Engineer: The target is a DUF2116 family Zn-ribbon domain-containing protein from Flavobacteriia, possibly just one domain of it: MEKVCLCCKEKIKGRSDKKFCGDACRNEFHNTQNSPYNSLVRNTNRRLKKNYRILAEVALVGGKGRITKSNLIHKGFFFDLFTSIYKTQKGNDYYFIYDLGYLKIAPDLFVVVQKFK

The starting nanobody, numbered sequentially like the target, is: QVQLVESGGGSVQAGGSLRLSCAASGYTYIIFAFGWFRQAPGKEREGVAALIRQDGSTYYADSVKGRFTVSLDNAKNTVYLQMNSLKPEDTALYYCAAVDEVVENELSPSEYDYWGQGTQVTVSA

Structure prediction before any mutation:
């Protein structure tokens, strides 16, 4: 019977009880099994960073920081992913990714604003 | 909740100068714009100057352009109004105001939600 590495699926040689082709694969396999929450958090943080970079780009270009919904969709913006909501005194909702927020001001138009420390 | 406290008002001769201060406290990180307004007896409250925190843009009523300067010290959460070349018609109760969202008319009182108590400026001939 041929044995394969549990991680990379390459044929392995040696003792019949050997499960990995080497230390790198053994470590990767155990890390994958032991850190499901780290992977979820890491992937969520990547998507938050993408949203943040998109908003930062809008805020840096031109004075009032406006962008259409269509352009946000084209840039791959994740509308369901934010860190907080601020309801203004007039009852409008700003959705914030850390210190950058967006507010719908017309059917296809958003303003990007910065929260100050 | 945001609180605004003005100071620096007083009496001055025409041609003189005053600097008003407005110290913001509380939940100040939500403030997107500051405004200075004034109200003389029997008159409506009118916009004097405004500052947008996001980009530092400033706006002035025509009657004060070139004489008044609005500025912000973010570290102190304090907005200033430097008033030079004062005239008797500048006599009014001066208010600091703030708002927590973008505005279309920076000098309209109706755009602003947080208000200070006012500080009196009196300019004698």
């Amino acid at each position: 019977m041929e044995k394969v590495c549990l991680c990379c699926k390459e044929k392995i040689k040696g003792r019949s009880d050997k499960k990995f082709c080497g230390d790198a694969c053994r470590n990767e396999f155990h890390n994958t099994q032991n850190s499901p929450y780290n992977s979820l958090v890491r992937n969520t943080n990547r998507r938050l960073k993408k949203n943040y970079r998109i908003l930062a780009e809008v805020a840096l270009v031109g004075g009032k920081g406006r962008i259409t919904k269509s352009n946000l969709i084209h840039k791959g913006f994740f509308f369901d992913l934010f860190t907080s909501i601020y309801k203004t005194q007039k009852g409008n909702d700003y959705y914030f990714i850390y210190d950058l927020g967006y507010l719908k001001i017309a059917p296809d138009l958003f303003v990007v604003v910065q929260k100050f420390k | 909740q945001v609180q605004l406290v003005e100071s620096g008002g007083g009496s001055v001769q025409a041609g003189g100068s005053l600097r008003l201060s407005c110290a913001a406290s509380g939940y100040t990180y939500i403030i997107f714009a500051f405004g200075w307004f004034r109200q003389a007896p029997g008159k409506e409250r009118e916009g004097v100057a405004a500052l947008i925190r996001q980009d530092g843009s400033t706006y002035y009523a025509d009657s004060v352009k070139g004489r008044f300067t609005v500025s912000l010290d973010n570290a102190k959460n304090t907005v200033y109004l430097q008033m030079n070349s004062l005239k008797p018609e500048d006599t009014a109760l001066y208010y600091c105001a703030a708002v927590d969202e973008v505005v279309e008319n920076e000098l309209s009182p109706s755009e602003y939600d947080y208000w200070g108590q006012g500080t009196q400026v009196t300019v004698s001939a």

Analyst: Every structure and binding effect discussed here is predicted, not measured.

Engineer: Does combining I30L in CDR1 with D100L in CDR3 favour binding or disfavour it?

Analyst: It strongly disfavours predicted binding. Originally, both residues touch the target's Y86, and D100 also hydrogen-bonds to it and to the backbone of Q89. Leucine's side chain cannot form such bonds, which may matter, but the variant has no reliable pose to inspect. The starting design remains the baseline.

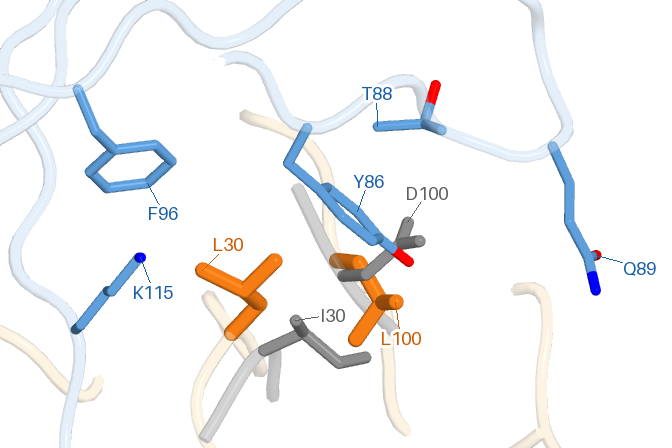
D100L and I30L near the target's Y86, T88 and Q89, with old side chains gray, new ones orange and target residues blue. These views use one predicted model apiece and draw its polar contacts as dashes; the discussion ignores those that don't recur across predictions.

Engineer: Describe the change in affinity from R53G in CDR2 with E106L, E111D and D113E in CDR3.

Analyst: Predicted affinity falls, so the baseline stays. In it, R53 rests on the target's F116, E111's backbone and D113's charge engage the target's K90, and E106 has no lasting contact. The variant's placement is too uncertain to tell which replacement hurts.

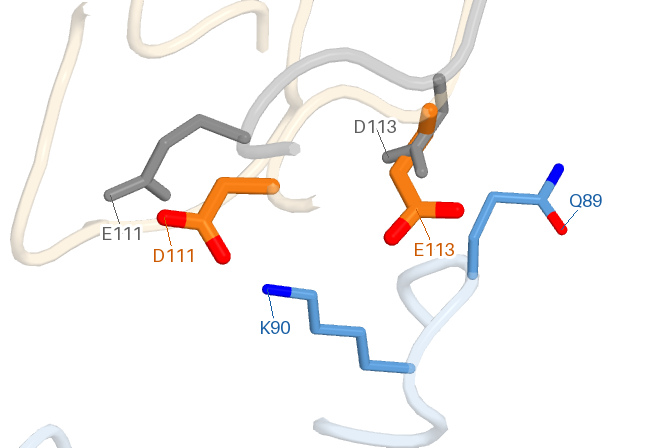
D113E and E111D beside the target's Q89 and K90.

Engineer: With T28E in CDR1, R53S and Q54F in CDR2, and E101D in CDR3, does the binder become less sticky?

Analyst: No, it is predicted to become stickier, and all four enter the baseline. The pose shifts. F54 trades glutamine's hydrogen bond to the target's V112 backbone for packing against G65, R66 and V111, while the shorter D101 keeps its bonds to the target's T88 and N92. E28 reaches the target's F116 and K117, and S53 lets go of F116. The binder's I30 also gains the target's Y94, F96 and V113. More hydrophobic packing plausibly helps, though no single replacement can be credited.

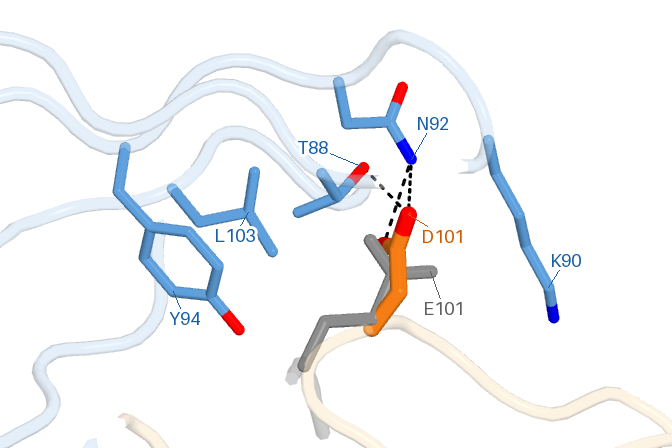
E101D among the target's T88, K90, N92 and Y94.

Engineer: If you tried D55L in CDR2 and S108D in CDR3, what would you anticipate?

Analyst: A decline in predicted binding, so neither is kept. D55 forms a salt bridge with the target's R66, whereas leucine only lies against R66 and V111. Position 108 makes no stable contact either way, so the lost charge pair is the likelier cause.

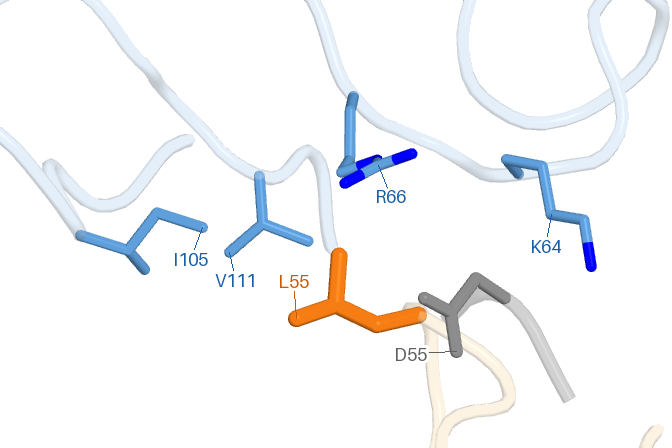
D55L near the target's K64, R66 and V111.

Engineer: Do V102I and E106L, both in CDR3, favour binding or disfavour it?

Analyst: They favour it in the model, and both are carried forward. Like valine, I102 bonds through its backbone to the target's K90 and touches I105, but it also reaches the target's L103. The extra carbon may fill that hydrophobic patch better. Position 106 stays off the interface, so contacts cannot explain any contribution from it.

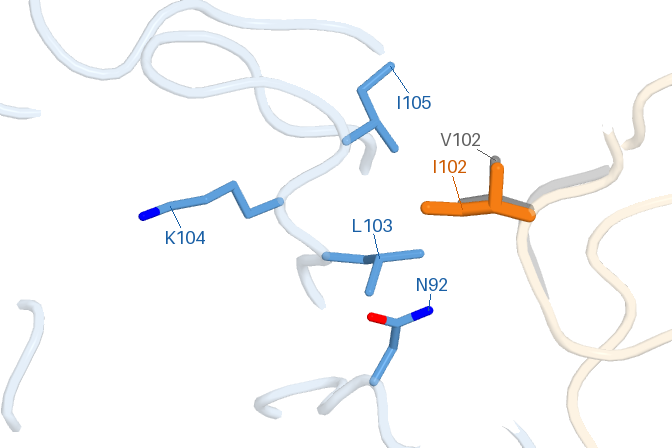
V102I beside the target's L103 and I105.

Engineer: How does affinity change with F54Y in CDR2 and Y114F in CDR3?

Analyst: Predicted affinity holds about steady, and the baseline stands. Y54 keeps the target's G65, R66 and V111 but loses V113, and its hydroxyl finds no hydrogen bond. F114 gains contact with the target's Q89, while the binder's F32 and I102 lose the target's L103. Gains and losses may cancel.

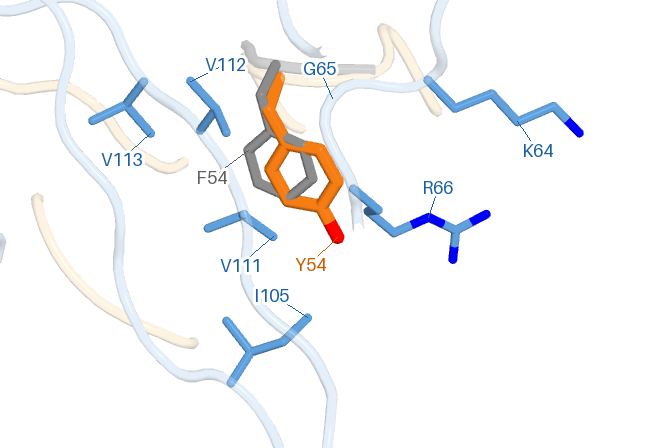
F54Y with the target's G65, R66, V111 and V113.

Engineer: Is the binder less sticky with I102L and D113R in CDR3?

Analyst: No, stickier by prediction, and this becomes the baseline. D113 has no persistent contact by this stage, whereas the long arginine hydrogen-bonds to the target's Y86 and lies along Q89. L102 keeps isoleucine's contacts and adds the target's N92. Elsewhere, the binder's E28 loses its contacts, but I31 and F34 close on the target's F116, and framework N77 bonds to the target's K117 backbone. The benefit could come from either replacement.

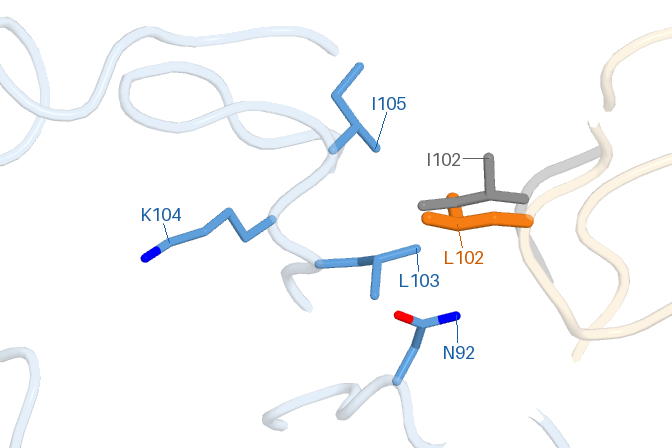
I102L near the target's N92, L103 and I105.

Engineer: What would you expect from G26R in CDR1 with D101K in CDR3?

Analyst: A steep predicted decline, so both are dropped. G26 only grazes the target's K117, and R26 holds nothing consistently. D101 hydrogen-bonds to the target's T88, N92 and K90 backbone, but K101 ends up against Q114, K115 and F116 of the target in a different pose. A long, positive side chain probably suits neither those bonds nor the nearby lysine.

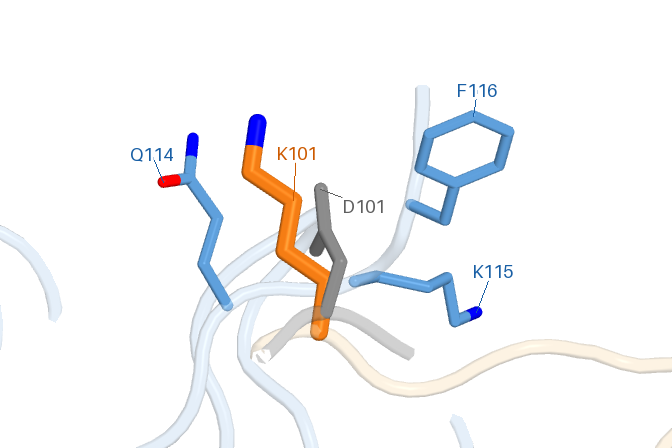
D101K with the target's Q114, K115 and F116, the old binder laid onto the new pose.

Engineer: Does Y29K in CDR1 with D101E in CDR3 favour binding or disfavour it?

Analyst: It disfavours modelled binding, and the baseline is unchanged. K29 keeps the backbone bond to the target's F116 but moves its packing from that ring to Y86. E101 retains aspartate's bonds and adds one to the target's Q89 backbone, yet the binder's L102 loses its bond to the target's K90, and F34 and N77 lose their contacts. Either the missing aromatic ring or the longer acid could be responsible.

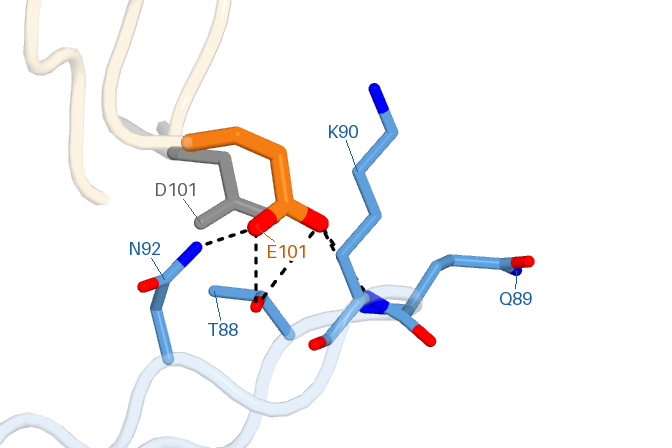
D101E beside the target's T88, Q89, K90 and N92.

Engineer: Describe the effect on affinity of I30P in CDR1 with L102N in CDR3.

Analyst: Predicted affinity falls sharply, so neither stays. P30 still touches the target's Y86, Y94 and F96, though proline may constrain the loop, and neighbouring Y29 stops packing on the target's F116. N102 keeps the backbone bond and the target's I105 but loses L103 and N92. A polar amide seems a poor match for that greasy patch.

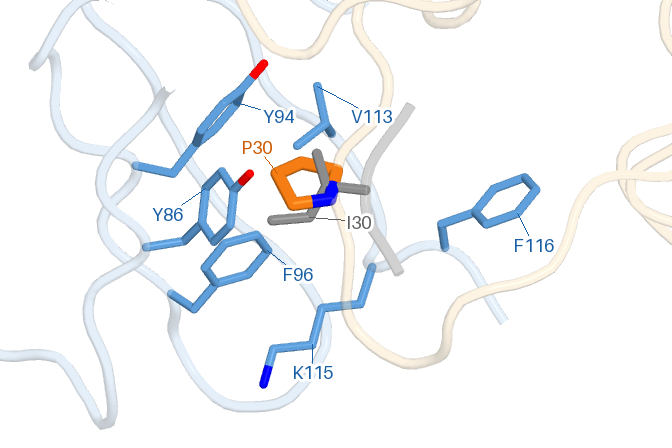
I30P against the target's Y86, Y94 and F96.

Engineer: With D55A in CDR2 and L102F in CDR3, is the binder less sticky?

Analyst: Yes, less sticky in the prediction, and the baseline holds. A55 touches the target's K64 but gives up the R66 salt bridge, as leucine does. F102 meets the target's R66 and I105 while losing N92, L103 and the backbone bond to K90. The ring may be too bulky, though the lost bridge could also account for the decline.

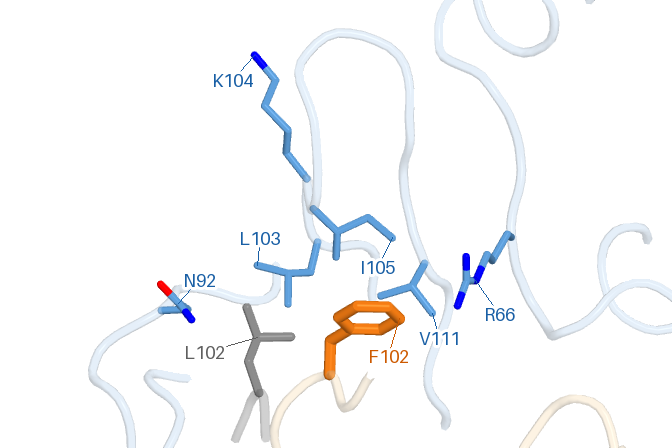
L102F near the target's R66, N92, L103 and I105.

Engineer: What do you anticipate for F34I in CDR1 with D100W in CDR3?

Analyst: A large decline in computed binding, so both are set aside. I34 no longer reaches the target's F116. W100 preserves aspartate's bonds to the target's Y86 and Y94 and adds contact with T88, but the pose shifts, and the binder's I31, N77 and R113 each lose an interaction. Keeping local bonds may not offset that wider disturbance.

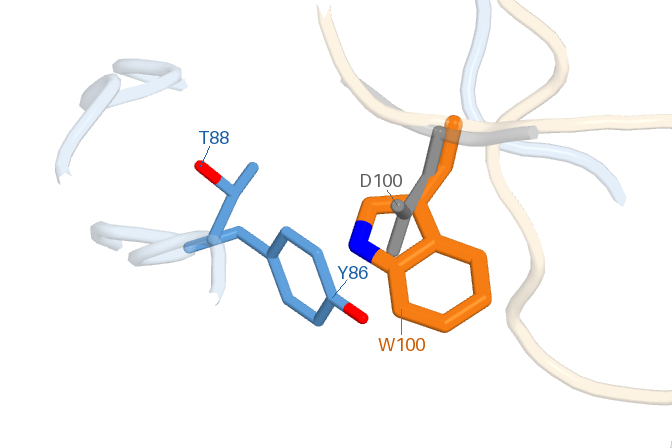
D100W beside the target's Y86 and T88.

Engineer: Do Y29F in CDR1 and L102I in CDR3 favour binding or disfavour it?

Analyst: They favour predicted binding and join the baseline. F29 keeps tyrosine's packing and backbone bond with the target's F116, and I102 keeps all of leucine's partners. Framework L72 now also touches the target's F116. Removing the hydroxyl may suit this hydrophobic cluster, but such similar contacts do little to explain the gain.

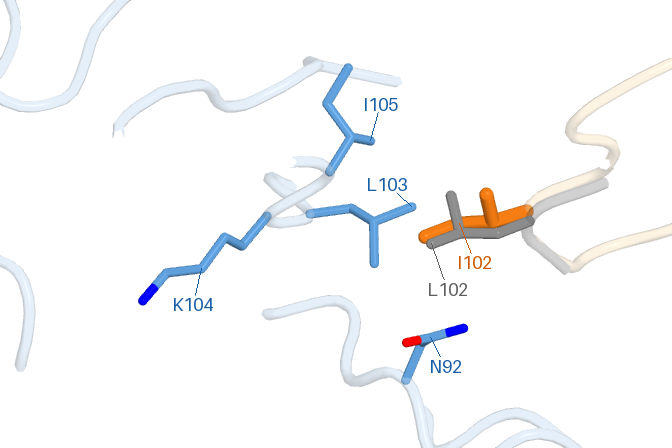
L102I with the target's N92, L103 and I105.

Engineer: Describe the affinity change from F34I in CDR1 with R113P in CDR3.

Analyst: Predicted affinity drops a long way, and neither is retained. I34 again loses the target's F116, as does the binder's S53, which touches it in the current baseline. P113 still meets the target's Q89 but cannot donate arginine's hydrogen bond to Y86. Both F34I variants fare badly, suggesting the ring matters, although neither isolates it.

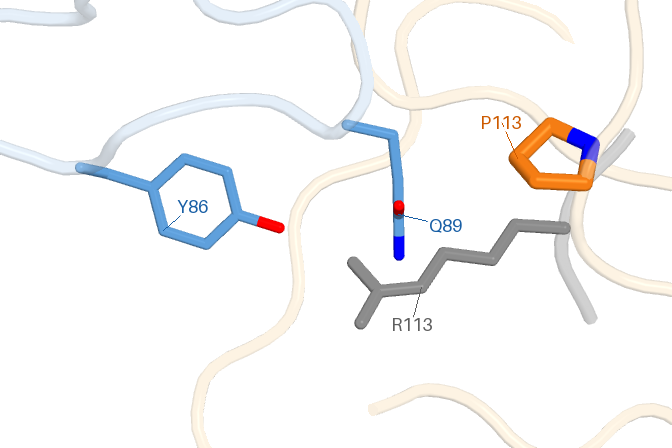
R113P near the target's Y86 and Q89.

Engineer: Does I31R in CDR1 with D100L in CDR3 make the binder less sticky?

Analyst: Yes, far less by prediction, so the baseline stays. There, I31 packs against the target's F116 and D100 bonds to the target's Y86. The variant puts a charge at a hydrophobic position and removes a polar anchor. As with the earlier D100L variant, no dependable pose emerges, so that explanation is tentative.

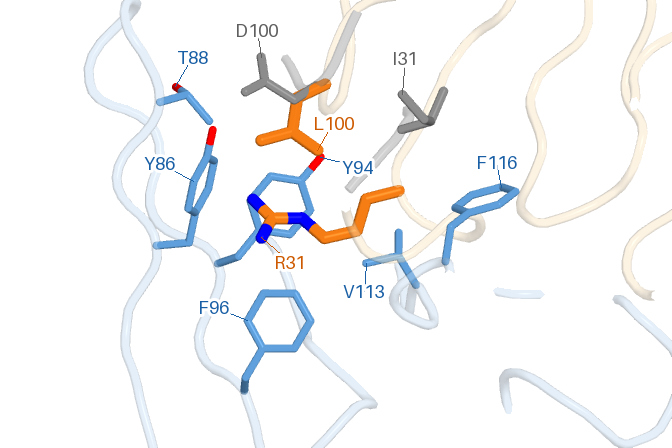
I31R and D100L near the target's Y86, Y94 and F116, the variant laid onto the earlier design's pose.

Engineer: Which design is best overall?

Analyst: The one carrying T28E, Y29F, R53S, Q54F, E101D, V102I, E106L and D113R. Its predicted binding is far better than the start's, with a confidently modelled interface: QVQLVESGGGSVQAGGSLRLSCAASGYEFIIFAFGWFRQAPGKEREGVAALISFDGSTYYADSVKGRFTVSLDNAKNTVYLQMNSLKPEDTALYYCAAVDDIVENLLSPSEYRYWGQGTQVTVSA

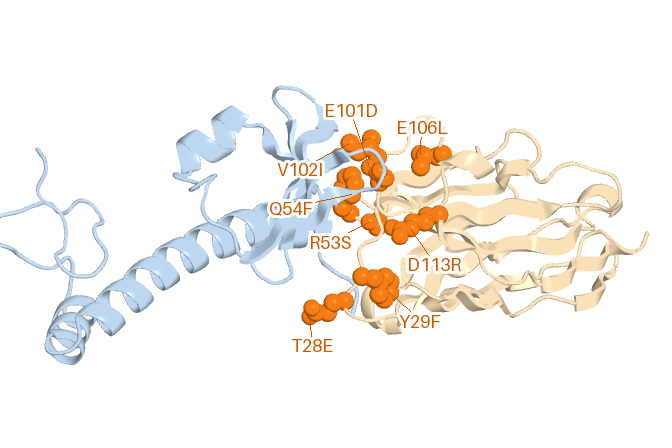
The final complex, with the target pale blue, the binder pale orange and side chains that differ from the start as orange spheres.

Engineer: What does this target want from a binder?

Analyst: The predictions favour a hydrophobic cradle for the target's F116, built mainly from the binder's F29, I31, F34 and L72. Against the target's strands, they favour isoleucine at 30 for Y86, Y94 and F96, an aromatic at 54 for V111 and V113, and isoleucine or leucine at 102 for L103 and I105.

The preferred polar anchors are aspartates: the binder's D55 for the target's R66, D100 for Y86, and D101 for T88, N92 and the K90 backbone. The binder's R113 adds another bond to the target's Y86, and E111 pairs with the target's K90.

Since the replacements come in groups, individual effects remain inferred. Still, the predictions argue against hydrophobic residues at 55 or 100, positive charges at 29, 31 or 101, proline at 30 or 113, losing the ring at 34, and a polar or bulky aromatic side chain at 102.